Researcher: How can a small protein hold on to a site that mixes backbone hydrogen-bonding groups, oily side chains and charges? The target is the catalytic subunit of bacterial molybdopterin synthase, and the design is a 64-residue minibinder.

Target sequence: MIEIQVTTEKIPPLQNDDSHTADGAELIFHGRVREEEDGKKLSGIFYEHYEEMAENELQKLAEKTVQKFPISGLSCVHRVGFVQNGEASLRVVIWSKHRAESLEAMAWFISELKTHVPIWKKAVLMRD

Starting binder: MEERVLVFSKKESFEKAVEENKGKKVLEVKEGENFKAIKYFDGNKPTMIMSTTNAEEGFKEYLR

Predicted structure:
Amino acid sequence: MIEIQVTTEKIPPLQNDDSHTADGAELIFHGRVREEEDGKKLSGIFYEHYEEMAENELQKLAEKTVQKFPISGLSCVHRVGFVQNGEASLRVVIWSKHRAESLEAMAWFISELKTHVPIWKKAVLMRD
Amino acid sequence: MEERVLVFSKKESFEKAVEENKGKKVLEVKEGENFKAIKYFDGNKPTMIMSTTNAEEGFKEYLR
């Protein structure tokens, strides 16, 4: 199961799912916008993307991750546009039988996302 | 058994999560050079929170 989304909208709060029965572990990673960078306060980060390419590359990467690691599925939501400080810009969820498998897959996926997916960020400094 | 692992890339977000879990039973505390992890139990299922600024090194250290 692979779900990919590139969106300008806020990432919704996590939901509890007491009916989830097939996997032993659910690993959730949030990338959140920092309040400061290099000693300067940020109002947020502006994420630019190559719209058609960013989603395609995320889909390909997710498919590679599921093929490379023994995981049950991967969900990725990446925000684009302005993301306010303190908000999540990225949520990645990986399901697997054991947490070790999800952790290994997550480390790889995040590293590859940063390197190959055409989404890049521009810090927006807080005035005064 | 199902478990949930929440990973925070920022110290501030992790510290907020620690405060939000204050009062819950602590099942495990594990710490290394590149990560800190605390496992909580709320009476239903375990949730582990983890802080790491470098996912590759932090996750590898945790798994050792």

Modeller: Every structure and every effect on binding described here comes from computation rather than experiment. The binder's first strand pairs with the target's backbone from Gly24 to His30, while its second helix lies against the target helix running from Arg99 to Ser111.

Researcher: What does p.Leu63Trp do in that second helix?

Modeller: The mutant is predicted to bind far more weakly, so the starting design remains the current lead. Leu63 rests against the target's Ala100 and Leu103. With tryptophan, no reliable placement of the binder emerges, so I can only infer that the large ring does not fit.

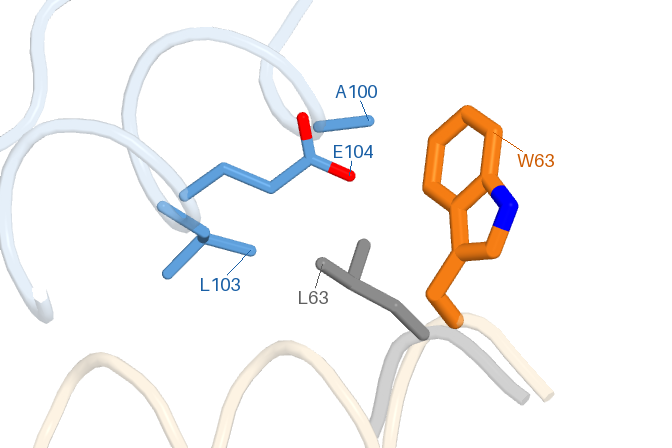
The p.Leu63Trp mutant laid onto the earlier pose, with the old side chain gray, the new one orange, and target Ala100, Leu103 and Glu104 blue. These views use one predicted model apiece and draw its polar contacts as dashes; some don't hold up in repeat predictions, and the text doesn't count them.

Researcher: And p.Met48Lys, in the fourth strand?

Modeller: It is predicted to bind much more weakly, and methionine stays. Met48 only grazes the target's Arg99, and the mutant has no dependable bound structure. A positive lysine so near a positive arginine plausibly causes repulsion.

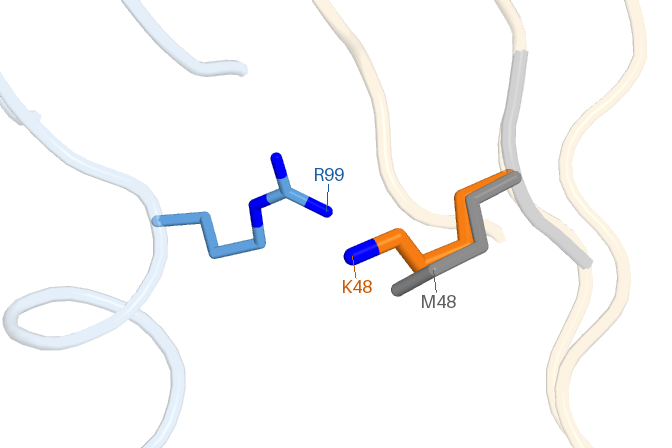
The p.Met48Lys mutant laid onto the earlier pose, beside target Arg99.

Researcher: What about p.Lys39Asp, in the third strand?

Modeller: This one is predicted to bind more tightly and becomes the current lead. Lys39 puts a like charge near the target's Arg99, whereas aspartate forms a salt bridge with it. The binder's Glu3 also gains a hydrogen bond to that arginine's backbone, and Met48 settles against the same residue. Exchanging repulsion for attraction is the likely benefit.

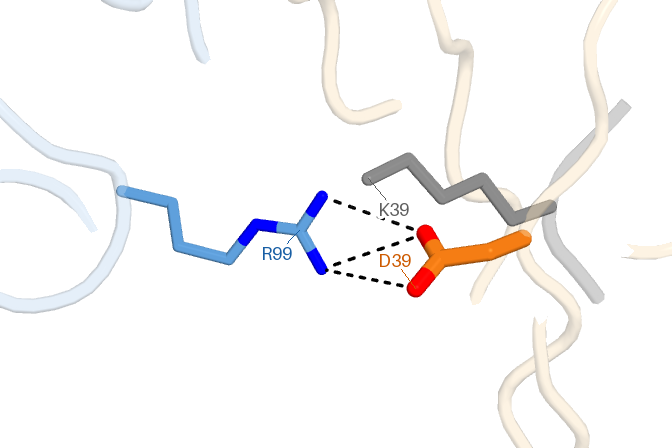
The p.Lys39Asp substitution beside target Arg99.

Researcher: How does p.Glu3Pro/p.Met48Phe fare?

Modeller: The pair is predicted to bind far more weakly and is dropped. Glu3, in the first strand, makes backbone hydrogen bonds with the target's Gly24 and Glu26 and a salt bridge with its Arg99. The mutant sits differently, with Pro3 brushing target Lys122 and Ala123 and Phe48 finding no lasting contact. Proline lacks the backbone NH used in strand pairing, which may matter, but the effects of the substitutions cannot be separated.

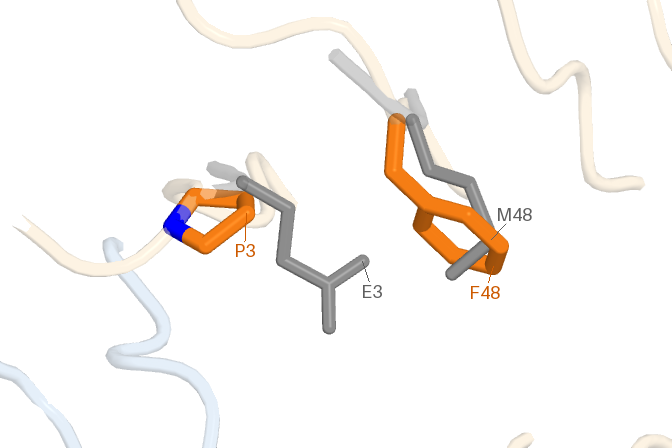
The p.Glu3Pro/p.Met48Phe substitutions, with the old binder laid onto the new pose.

Researcher: And p.Asp39Leu/p.Tyr62Ile?

Modeller: That combination is predicted to bind more weakly, so the current lead stands. Leu39 cannot form the salt bridge to the target's Arg99. Tyr62, in the second helix, hydrogen-bonds to that arginine and lies against both it and target Leu103, while isoleucine keeps only the leucine contact. The binder's Glu3 also loses its bond to the arginine's backbone. Either substitution could be responsible.

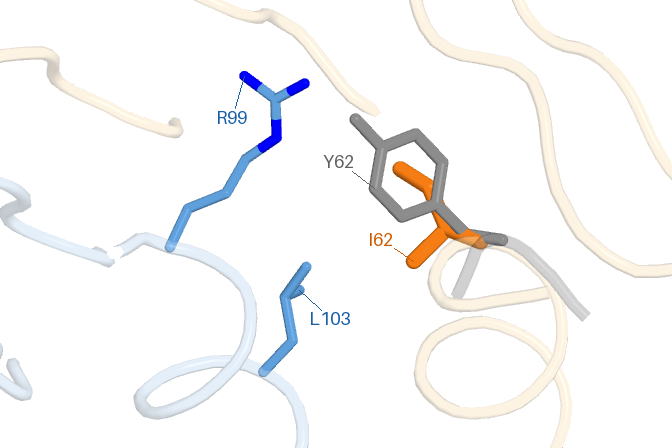
The p.Tyr62Ile substitution with target Arg99 and Leu103.

Researcher: What happens with p.Glu3Leu alone?

Modeller: The prediction is that it binds more weakly, and Glu3 is retained. The binder again shifts, with Leu3 against the target's Lys122 and backbone-bonded to its Ala123. Leucine can pair as a strand but has no charge, which suggests that glutamate's salt bridge helps hold the original alignment.

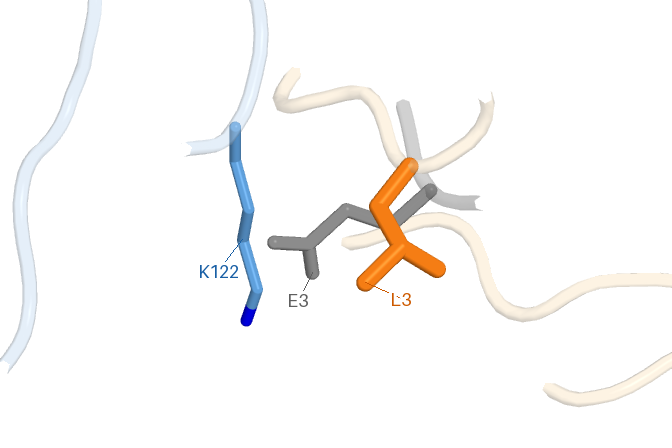
The p.Glu3Leu substitution near target Lys122, with the old binder laid onto the new pose.

Researcher: Further along that strand, what of p.Leu6Met?

Modeller: Predicted binding is about the same, so leucine stays. Leu6 leans on the target's Ile28, while methionine lightly touches both that residue and target Leu14. Either hydrophobic side chain seems adequate.

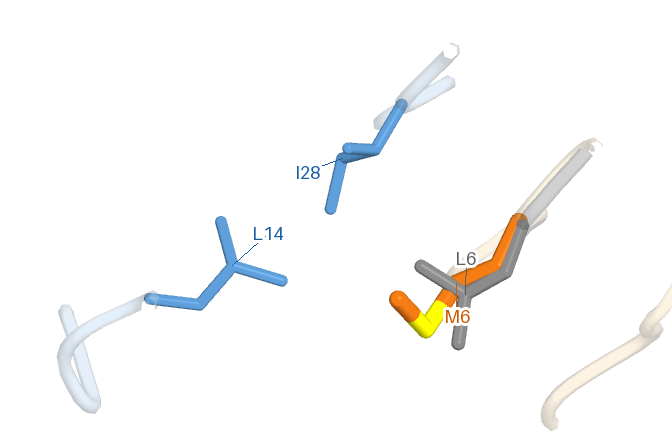
The p.Leu6Met substitution with target Leu14 and Ile28.

Researcher: What does p.Met50Gln do in the fourth strand?

Modeller: This mutant is predicted to bind more weakly and is set aside. Both residues only skim the target's Leu103, and the binder's Phe59 even gains contact with target Phe29, so the contacts do not explain the result. A polar amide may be poorly suited to these oily surroundings.

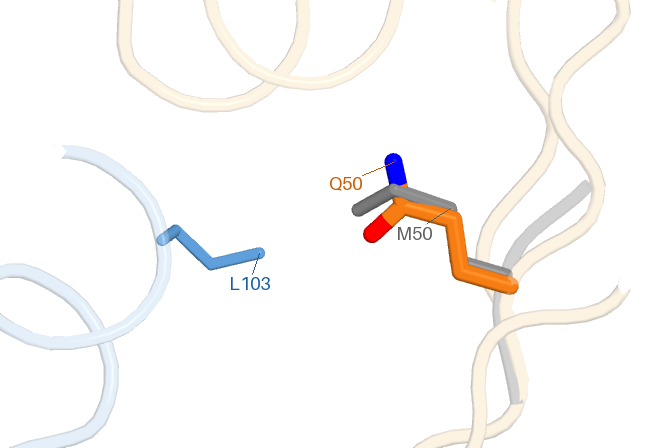
The p.Met50Gln substitution near target Leu103.

Researcher: And p.Ser13Ala, in the first helix?

Modeller: Predicted binding is essentially unchanged, and serine is kept. Either residue hardly reaches the target's Arg32, so the hydroxyl appears to add little at the interface.

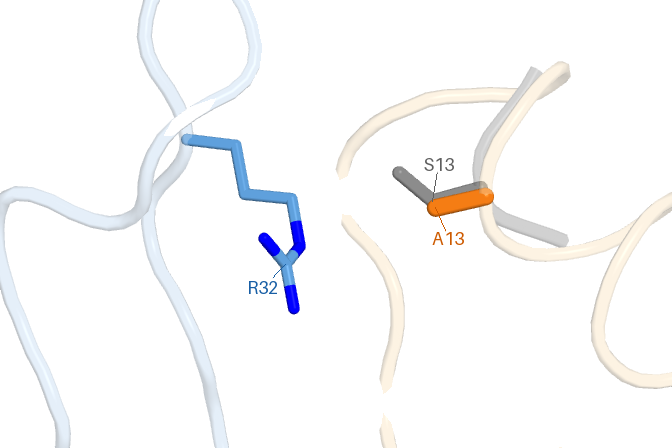
The p.Ser13Ala substitution near target Arg32.

Researcher: How about p.Ala55Trp, in the second helix?

Modeller: It is predicted to bind far more weakly and is not carried forward. Ala55 scarcely meets the target's Ile110, whereas tryptophan presses against its Phe29, Gly31, Leu90 and Ile110. More contact need not mean a better fit, and the rigid ring probably crowds this space.

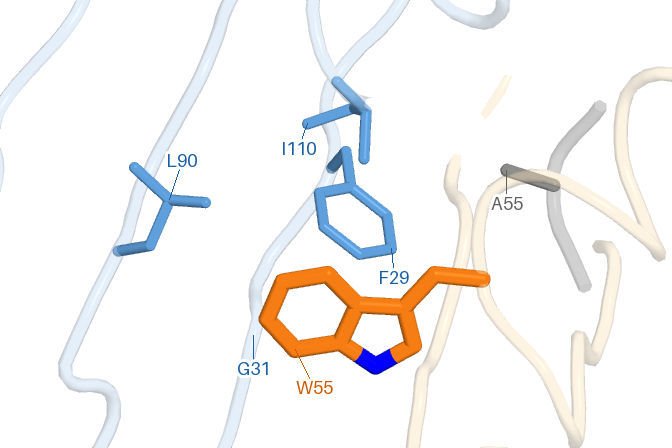
The p.Ala55Trp substitution among target Phe29, Gly31, Leu90 and Ile110.

Researcher: At the amino terminus, what does p.Met1Leu do?

Modeller: With leucine, the design is predicted to bind more tightly, making it the current lead. Met1 lies against the target's His20, Asp23, Ala25 and Glu26. Leu1 keeps the Ala25 and Glu26 contacts and adds a backbone hydrogen bond to target Ala22. The shorter, branched side chain may help the terminal loop seat its backbone.

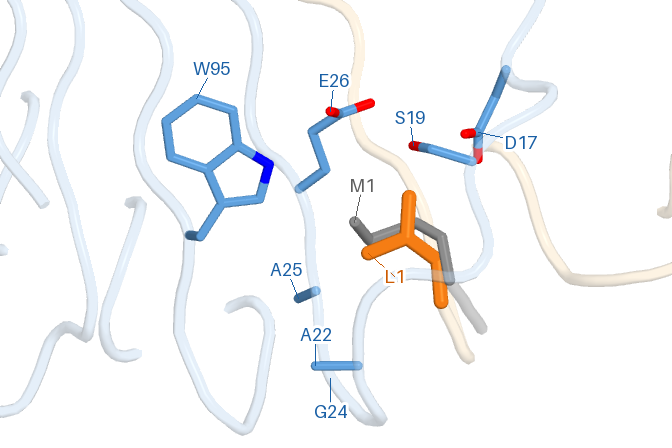
The p.Met1Leu substitution with nearby target residues, including Ala22, Ala25 and Glu26.

Researcher: And p.Leu1Trp at the same position?

Modeller: Leucine stays, because this mutant is predicted to bind more weakly. Trp1 touches and hydrogen-bonds to the target's Glu26, but loses contact with its Ala25, and the backbone bond moves from target Ala22 to His20. The ring's bulk may push the terminus into a less favorable position.

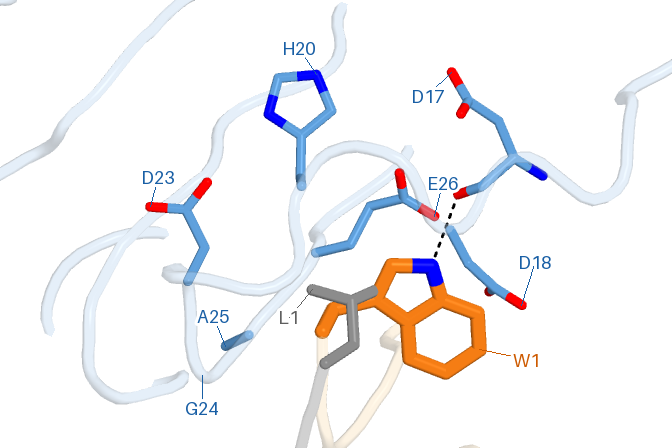
The p.Leu1Trp substitution with nearby target residues, including His20, Ala25 and Glu26.

Researcher: What follows from p.Arg4Glu, in the first strand?

Modeller: The mutant is predicted to bind more weakly, so arginine remains. Arg4 forms a salt bridge with the target's Glu26, and glutamate puts a negative charge against it instead. That repulsion probably outweighs a new contact between the binder's Leu1 and target Asp23.

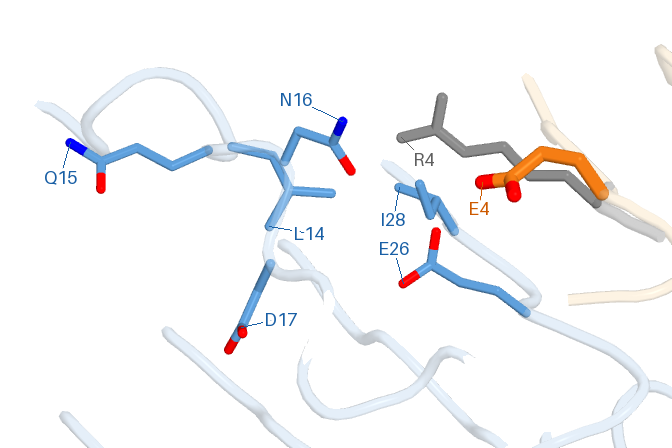
The p.Arg4Glu substitution with nearby target residues, including Gln15, Glu26 and Ile28.

Researcher: How does p.Pro46Ile/p.Ala55Ile compare?

Modeller: It is predicted to bind more tightly, and both substitutions enter the current lead. Position 46, in the fourth strand, only grazes the target's Arg99 before and after. Ile55 nestles against target Phe29 and Ile110, which alanine hardly reaches. Meanwhile, the binder's Val5 loses contact with target Arg99, and its Ser9 loses hydrogen bonds to the backbone of target His30 and Arg32. Isoleucine plausibly fills the space that tryptophan crowds, although neither substitution can take the credit alone.

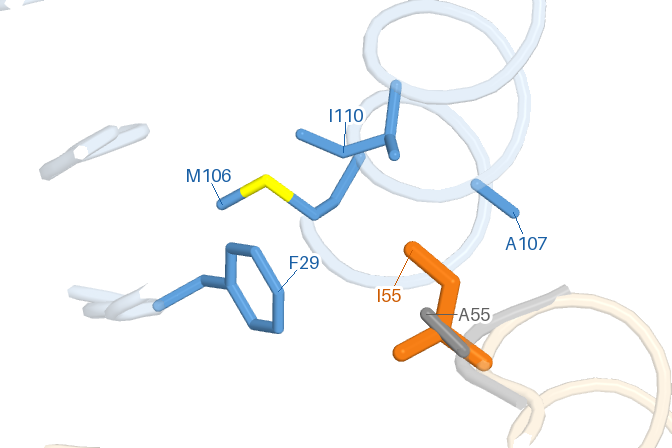
The p.Ala55Ile substitution with target Phe29, Met106, Ala107 and Ile110.

Researcher: What about p.Leu63Tyr?

Modeller: That mutant is predicted to bind much more weakly, and leucine is retained. In the current lead, Leu63 contacts the target's Ala100, Leu103 and Glu104. Tyrosine loses Leu103, and the neighboring Tyr62 no longer rests on target Arg99. New contacts from the binder's Val5 to that arginine and its Glu56 to target Ser111 evidently do not compensate. As with tryptophan, an aromatic ring seems too bulky here.

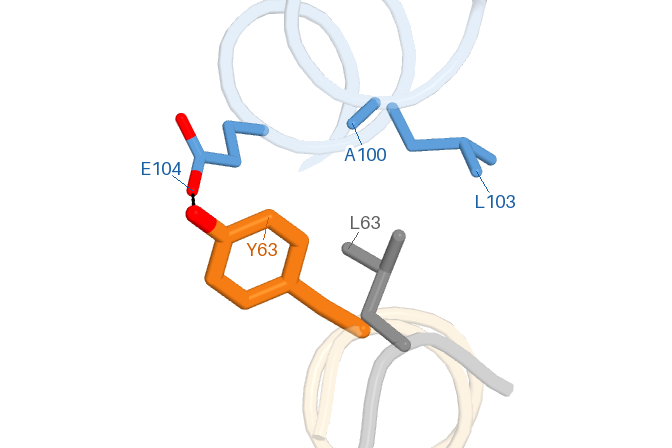
The p.Leu63Tyr substitution with target Ala100, Leu103 and Glu104.

Researcher: And p.Leu6Val?

Modeller: It is predicted to bind about as tightly as the current lead, which stays. The shorter valine makes only glancing contact with the target's Ile28, while the binder's Val5 regains contact with target Arg99. Together with methionine, this suggests some freedom in hydrophobic shape at position 6.

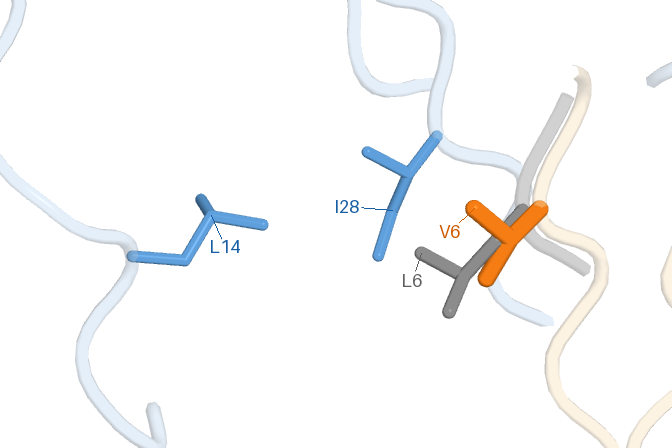
The p.Leu6Val substitution with target Leu14 and Ile28.

Researcher: Which design ranks highest overall?

Modeller: The one carrying p.Met1Leu/p.Lys39Asp/p.Pro46Ile/p.Ala55Ile. It is predicted to bind far more tightly than the starting design, and its interface is modelled with confidence.

Its sequence is: LEERVLVFSKKESFEKAVEENKGKKVLEVKEGENFKAIDYFDGNKITMIMSTTNIEEGFKEYLR

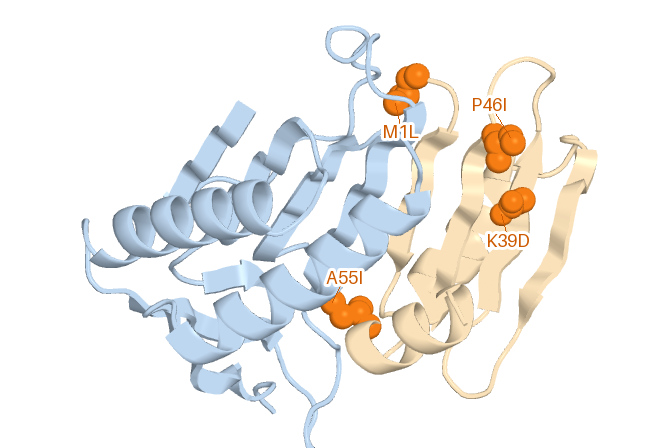
The whole final complex, with the target pale blue, the binder pale orange, and side chains that differ from the start as orange spheres.

Researcher: So what does this target want from a binder?

Modeller: The predictions favor a strand that pairs through binder positions 3, 5 and 7 with the target's Gly24, Glu26 and Ile28, supported by complementary charges. The target's Arg99 is best met by acidic side chains at 3 and 39, with the binder's Tyr62 and Met48 around it, and the target's Glu26 by arginine at 4.

They also favor hydrophobic side chains of fitting size: leucine at 1 and 63, methionine at 50, and probably isoleucine at 55, against target Phe29 and Ile110. The binder's Phe59 covers target Leu103, Met106 and Ala107, though no mutant tests it. Positions 6 and 13 tolerate conservative changes.

The predictions argue against like charges beside the target's Arg99 or Glu26, loss of the glutamate at 3, a polar amide at 50, and large aromatic rings at 1, 55 or 63.